# Designing a minibinder against RimM

The surface covered by this binder lies on the ribosome maturation factor RimM from Entomoplasmataceae. It combines a patch of largely nonpolar strand residues with the chain's N-terminus and loops bearing charged and polar groups.

Target sequence: MNLEKDLLSIGTIVNTFGTKGFVKVVLNKEIEVINELSTIKLLFVKNISKSLQPLQIEKVEFKNEILLLKFVDLNEINHVIKFKGLQIYSLTSDRVFKYKPMMTSYKVIYNEEIGKILEAFNNGAHDVIKISLNSQKAFWVPLVDVYFKKIDHEKQVIVLKNLEELK

Starting binder, 85 residues: DDDTDDSFERLFAMLIRFILRIMRRFRRSMKDGGEDEEERREFFDLVLALLKMLAREIRRALRRRGRREDFEDDEDRRRRRRRRR

Folding the sequences together gives this model.
């Protein structure tokens, strides 16, 4: 079952915190908080058998890029120590977190040519990237539907199209 | 109290929407030849866990409603006692 579009890996439970069932979560570097954390009601962990376990959230605190989470009905350290080391996920539809990719680490593909991204910025409406194909002269590409087929964040690849008018 | 009812409704809606979405995706995976026994077990376990969570929240909401009704009944009894004098 493929849930990659529904779930966003946001971080790792690195330790328990205190004796009352709190845990510490370190967010992934590529994750940005874009909404109020107090609205979080549901997160997921992937256990050792790789099955997802939903966790109802009672309380969230955030400082210095560390989340403190309290789960409903898990009130003692014994209840949560098993989560240490596990990845934690958010529903993409919650819109509390988003993926903040560092696009200059991505490769581009156009008509089987492989290129690299030299610069990237957001102009307020969309991302714009400066690319070089086969070490040719660099040029700017707006990342809109006309010019890209897909962005694969796991492989860090952007598949482009229709670039002839921009060269 | 009103915030608690809104929180329940939001969680309930989230759970229902997500359950329906994963059921749709699972049906499509079955048609595309995704018949791995492990995949079916993972799907069932996830849906069951979500349904158990939903059942717990419904039970809590019903207990809160019962306490409100008991409080209102007590006030009515107090008002009736004062009038019987």
């Amino acid at each position: 079952m493929n849930l990659e579009k529904d779930l966003l890996s946001i971080g790792t439970i690195v330790n328990t915190f205190g004796t009352k069932g709190f845990v510490k979560v370190v967010l992934n570097k590529e994750i940005e908080v874009i909404n109020e954390l107090s609205t979080i009601k549901l997160l997921f962990v992937k256990n050792i058998s790789k099955s997802l376990q939903p966790l109802q959230i009672e309380k969230v605190e955030f400082k210095n890029e560390i989340l403190l989470l309290k789960f409903v009905d898990l009130n003692e350290i014994n209840h949560v120590i098993k989560f240490k080391g596990l990845q934690i996920y958010s529903l993409t539809s919650d819109r509390v977190f988003k993926y903040k990719p560092m696009m200059t680490s991505y490769k581009v593909i156009y008509n089987e040519e492989i290129g690299k991204i030299l610069e990237a910025f957001n102009n307020g409406a969309h991302d714009v990237i400066k690319i070089s194909l086969n070490s040719q002269k660099a040029f700017w590409v707006p990342l809109v539907d006309v010019y890209f087929k897909k962005i694969d964040h796991e492989k860090q690849v952007i598949v482009l199209k229709n670039l002839e008018e921009l060269k | 109290d009103d915030d608690t009812d809104d929180s329940f409704e939001r969680l309930f809606a989230m759970l229902i929407r997500f359950i329906l979405r994963i059921m749709r995706r699972f049906r499509r995976s079955m048609k595309d030849g995704g018949e791995d026994e492990e995949e079916r077990r993972e799907f069932f376990d996830l849906v069951l866990a979500l349904l158990k969570m939903l059942a717990r929240e419904i039970r809590r909401a019903l207990r809160r409603r019962g306490r409100r009704e008991d409080f209102e009944d007590d006030e009515d009894r107090r008002r009736r006692r004062r009038r019987r004098r």

The binder's first two helices lie across target L42, F44, L52, P54 and L91, with salt bridges to target D6 and D73 on the flanks. All structures and binding effects here are computed, and none has been tested experimentally. Each round makes substitutions in the parent sequence, the best binder so far, and is ranked against it by predicted binding.

## Round 1: R10L + L11F + E39V + E42L

This variant ranks far lower and has no reliable pose. In the parent, L11 on helix 1 rests against target Q56, and E39 on helix 2 hydrogen-bonds to the backbone of target M1, which a valine side chain cannot do. Binder R10 and E42 only graze the target. No single substitution can be blamed.

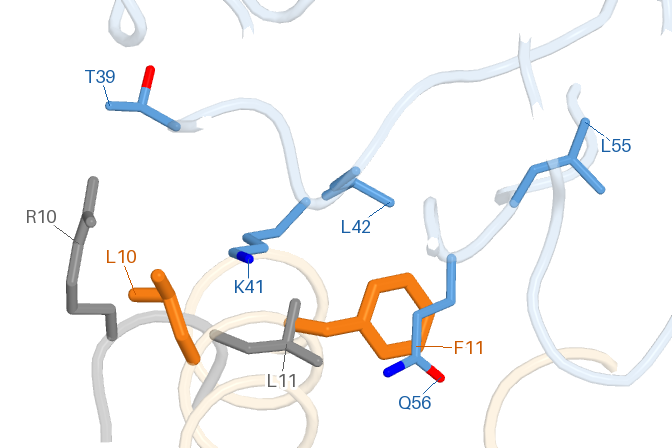
L11F and R10L near target K41, L42 and Q56, with old side chains gray, new ones orange and target residues blue. Only one of the repeated predictions is pictured each time, with dashes for its possible hydrogen bonds; the text counts only contacts that most of the models share.

## Round 2: R21N + E39L + M53N + E57Q

The result ranks far lower, and its placement is uncertain. Asparagine cannot reproduce the salt bridge from binder R21 to target D6, and it is a polar replacement for M53, which lies over target L42, P54, L55 and Q56. Either may matter, as may altering the hydrogen-bonding glutamates at binder positions 39 and 57.

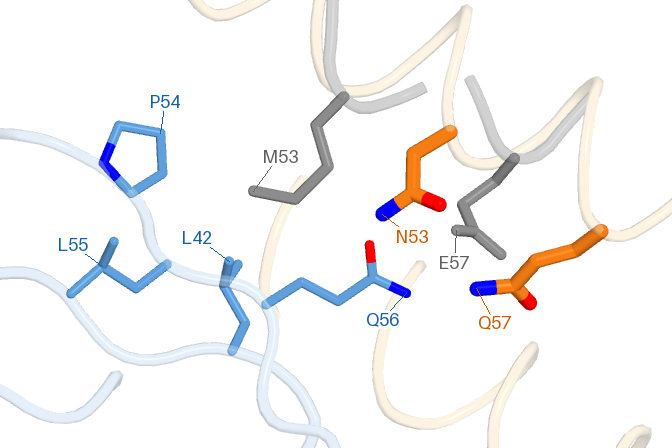
M53N and E57Q laid onto the parent's pose, near target L42, P54, L55 and Q56.

## Round 3: L11M + E39D + A49L + E57D

These substitutions together rank far lower, with no trustworthy binding geometry. Aspartate keeps glutamate's charge but shortens its reach, possibly falling short of target M1 and Q56. Leucine may also crowd target P54, where binder A49 sits on helix 2. The contribution of L11M cannot be separated.

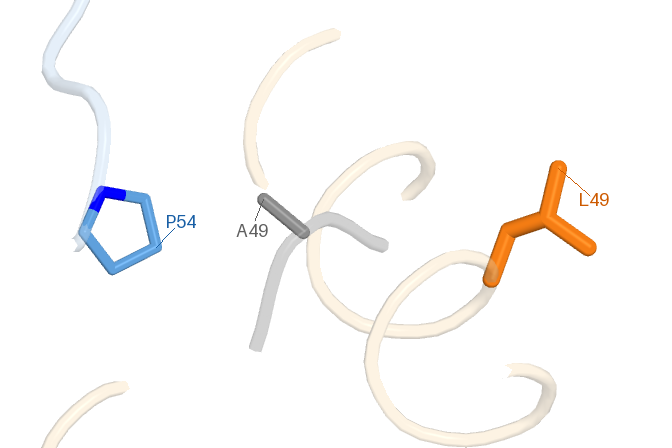
A49L laid onto the parent's pose beside target P54.

## Round 4: R60H

On its own, R60H ranks lower. Binder R60 on helix 2 forms a salt bridge with target D73, whereas histidine hardly reaches that loop residue. Histidine is shorter and mostly neutral, suggesting that this site needs length and positive charge.

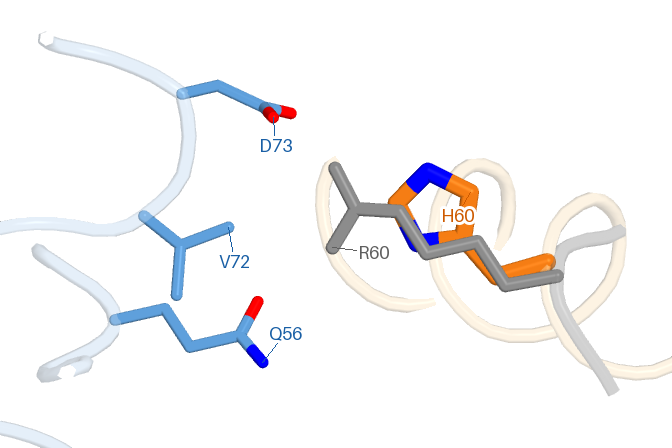
R60H near target Q56, V72 and D73.

## Round 5: E42A + F43H + L46N + E57L

The design ranks far lower and cannot be placed with confidence. In the parent, L46 covers target F44 and L52, while F43 contacts target M1. More polar replacements plausibly suit these greasy partners poorly. E57L also removes the group that hydrogen-bonds to target Q56, and E42A trims a marginal contact.

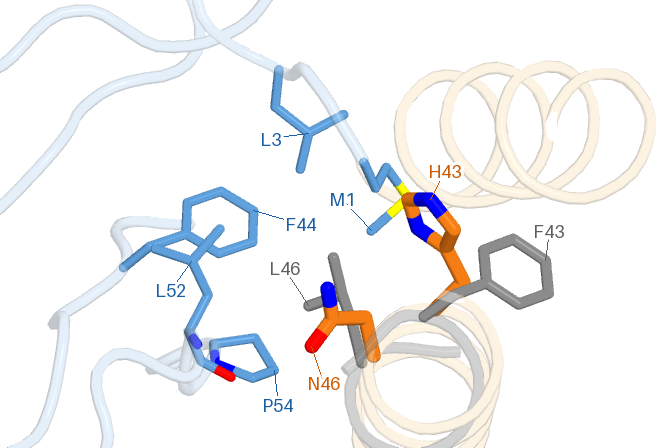
L46N and F43H laid onto the parent's pose, near target M1, F44 and L52.

## Round 6: E42R

This charge reversal ranks higher and becomes the parent sequence. Binder E42 only brushes target M1 and K50, but arginine lies along target K50 and S51 and hydrogen-bonds to the backbone of S49. Its long chain and hydrogen-bond donors probably help, despite the neighboring lysine's like charge. Elsewhere, binder R25 and F26 gain contact with target M1, while E57 loses its packing against Q56.

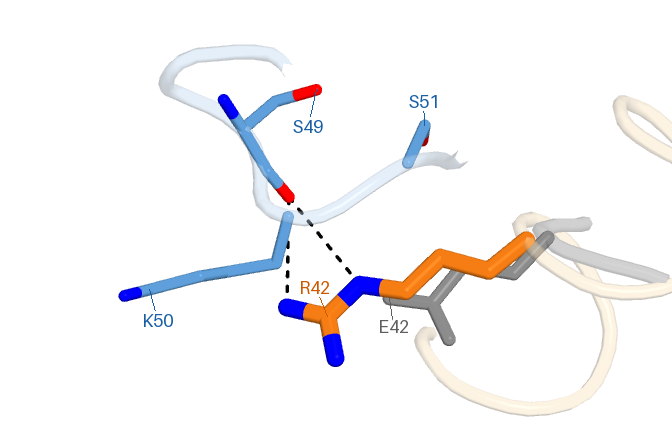
E42R beside target S49, K50 and S51.

## Round 7: E35L + M53L + E57N + R78E

The combination ranks higher, and all its substitutions carry forward. Binder loop position 35, previously without steady contact, now sets a leucine against target M1, a good nonpolar match. L53 keeps contact with target P54 and Q56 but loses L42 and L55, and N57 preserves the hydrogen bond to Q56. Position 78 on helix 3 remains off the interface, and binder R42 loses its bond to target S49. The new leucine contact is a plausible but unisolated source of the gain.

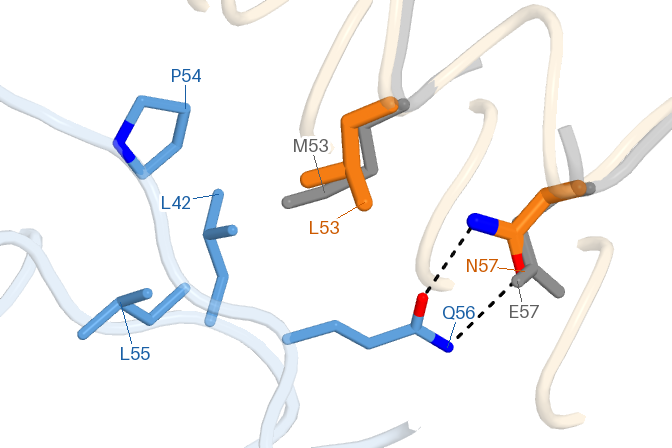
M53L and E57N near target L42, P54, L55 and Q56.

## Round 8: I22W + R42Y + D45T + R60H

A far lower rank follows, without a dependable pose. R60H is already unfavorable alone. In addition, bulky tryptophan replaces binder I22 next to target L3, and a rigid ring replaces the flexible R42 along target K50 and S51. Binder D45 only skims S51 in the parent.

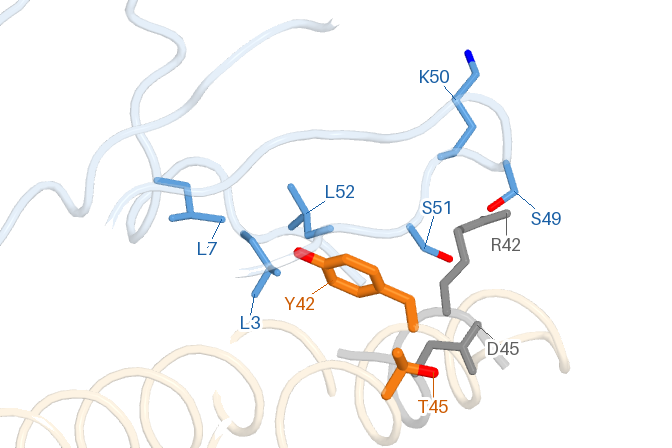
R42Y and D45T laid onto the parent's pose, near target S49, K50, S51 and L52.

## Round 9: L11I + M14L + A49G + D70P

This set ranks higher and gives the new parent sequence. Binder I11 adds contact with target K41 while keeping Q56, and L14 retains methionine's partners, target L42 and L91. G49 largely gives up target P54, and loop position 70 stays off the interface.

Unchanged residues shift too. Binder R41 bonds to the backbone of target S49, D45 settles against S51, and L53 reaches L55, while I22 and L50 lose packing on target L3 and F44, respectively. The helices may be seated slightly differently, though no one substitution earns the credit.

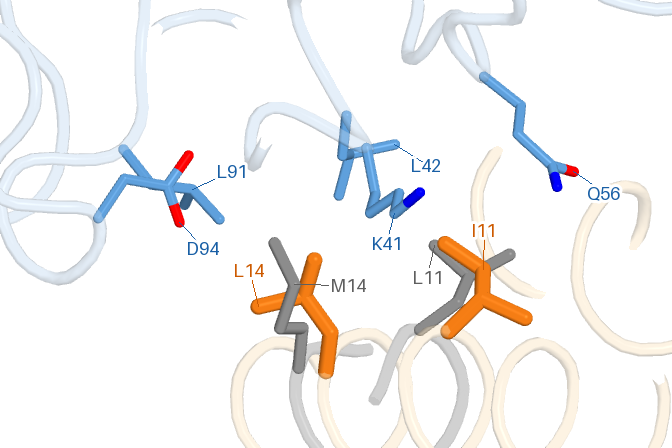
M14L and L11I near target K41, L42, Q56 and L91.

## Round 10: L14W + I22L + R41V + D45E

The variant ranks far lower. Valine loses the hydrogen bonds from binder R41 to target S49 and S51. Tryptophan still touches target L42 and L91, but binder I11, L15 and F18 each lose a contact, suggesting that its bulk displaces helix 1. E45 keeps its bond to target S51, and position 22 remains marginal. A new bond from binder R25 to the backbone of target N2 evidently does not compensate.

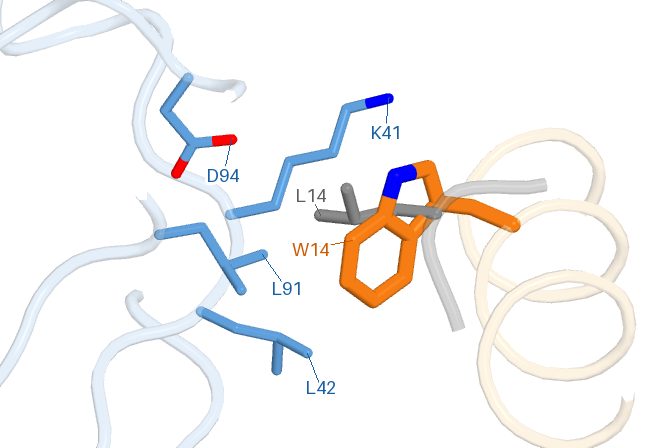
L14W near target K41, L42, L91 and D94.

## Round 11: R10H + R25H + R42K + L50M

The ranking is about level, so the parent stays. H10 removes a positive charge near target K41, and M50 adds target F44 to its contact with P54. However, H25, while reaching target L3, trades the salt bridge with D6 for a hydrogen bond. Binder K42 loses target S51, and F26 and S29 leave target M1. Gains and losses may cancel.

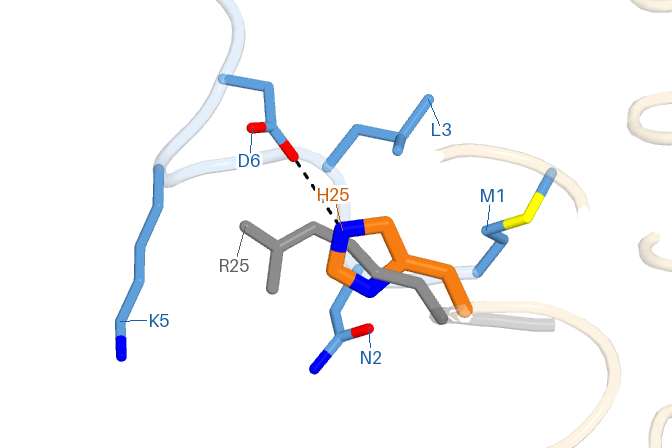
R25H near target M1, N2, L3 and D6.

## Round 12: F43S

Serine here ranks lower. The ring of binder F43 lies against target M1, which the small polar replacement scarcely meets. Binder F26 and S29 also lose M1, although I22 gains it amid other shifts along helix 1. The ring probably helps organize a pocket around this methionine.

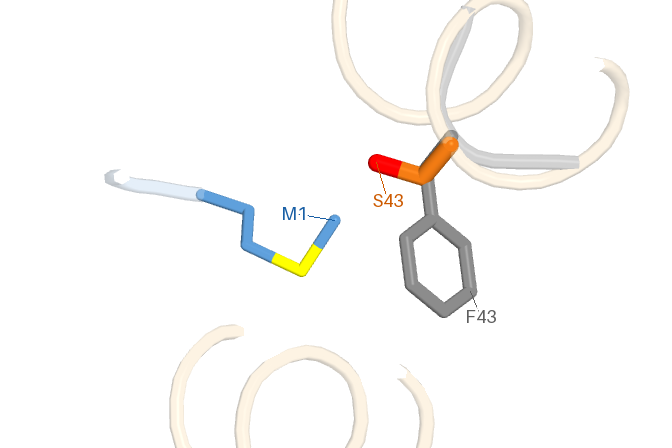
F43S beside target M1.

## Round 13: S29G + E39R + R42M + L50F

Together these rank far lower, leaving the pose unresolved. Binder S29 contacts target M1 and E39 bonds to its backbone, so deleting one side chain and reversing the other's charge may disrupt that site. R42M also removes a polar tip near target S51, and L50F adds bulk against target P54.

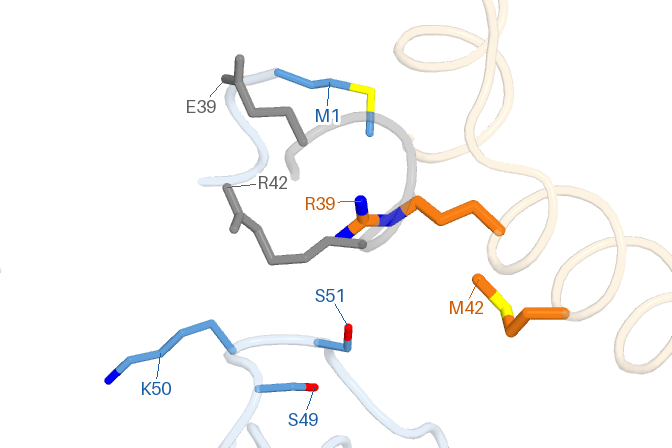
R42M and E39R laid onto the parent's pose, near target M1, S49, K50 and S51.

## Round 14: F71N

The rank is essentially unchanged, and the parent is kept. Neither side chain at this binder loop position makes steady contact with the target. Binder L14 loses target L42 and L91 in this model, and the contacts do not explain why that costs so little.

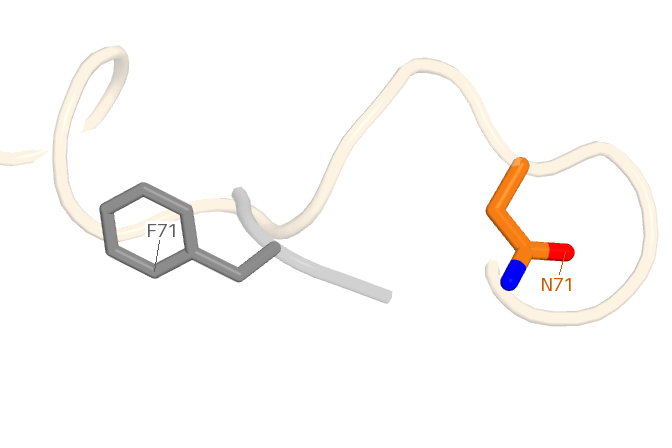
F71N, with the old binder laid onto the new pose and no target residue close enough to draw.

## Round 15: R10G + F26I + F43Y + L53F

This variant ranks far lower and yields no credible pose. Binder F26 and F43 both contact target M1, and one loses its ring while the other gains a hydroxyl. Phenylalanine at position 53 may be too large against target P54, L55 and Q56, and glycine at position 10 may loosen helix 1.

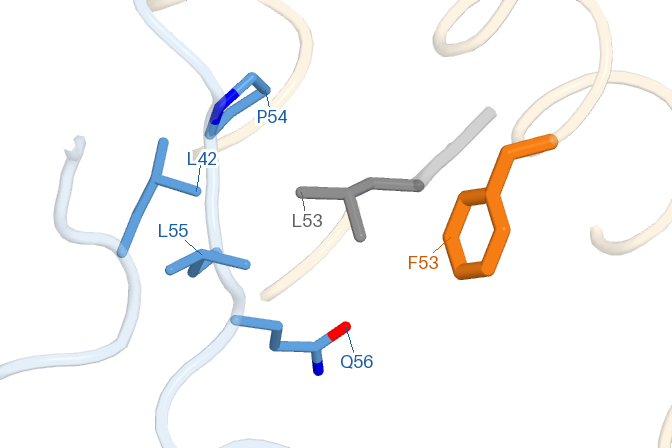
L53F laid onto the parent's pose, near target L42, P54, L55 and Q56.

## The best design

The design from round 9 is the overall best. It carries L11I + M14L + E35L + E42R + A49G + M53L + E57N + D70P + R78E, ranks far higher than the start, and has a confidently predicted interface.

Its sequence: DDDTDDSFERIFALLIRFILRIMRRFRRSMKDGGLDEEERRRFFDLVLGLLKLLARNIRRALRRRGRREPFEDDEDRERRRRRRR

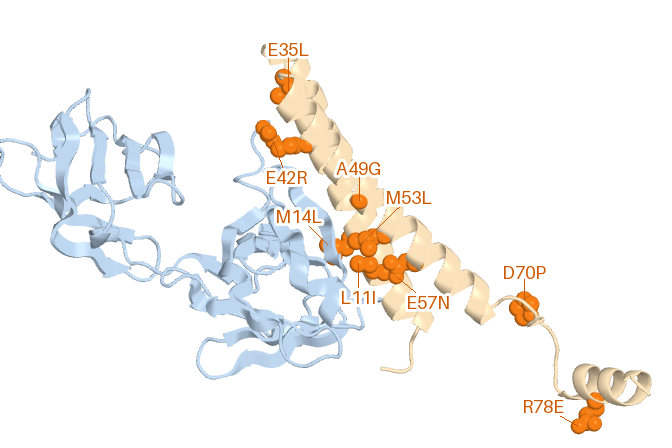
The final complex, with the target pale blue, the binder pale orange and side chains that differ from the start as orange spheres.

## What this target wants

The predictions favor a nonpolar center. Binder I11, L14, L15 and F18 on helix 1, with L46, L50 and L53 on helix 2, cover the patch around target L42, F44, P54 and L91. Target M1 is best served by a largely hydrophobic pocket of binder F26, L35 and F43, with E39 bonding to its backbone. Every variant replacing E39 ranks far lower, although each has other substitutions.

At the rim, the models favor long, charged side chains: binder R21 and R25 for target D6, R56 and R60 for target D73, and R41 and R42 along the stretch from target S49 to S51. Binder D45 and N57 supply hydrogen bonds to target S51 and Q56.

The clearest things to avoid, from single substitutions, are histidine at binder position 60, serine at 43 and a return to glutamate at 42. Combined substitutions argue more tentatively against polar residues at 46 and 53, bulky rings at 14 and 53, and removing the arginine at 41.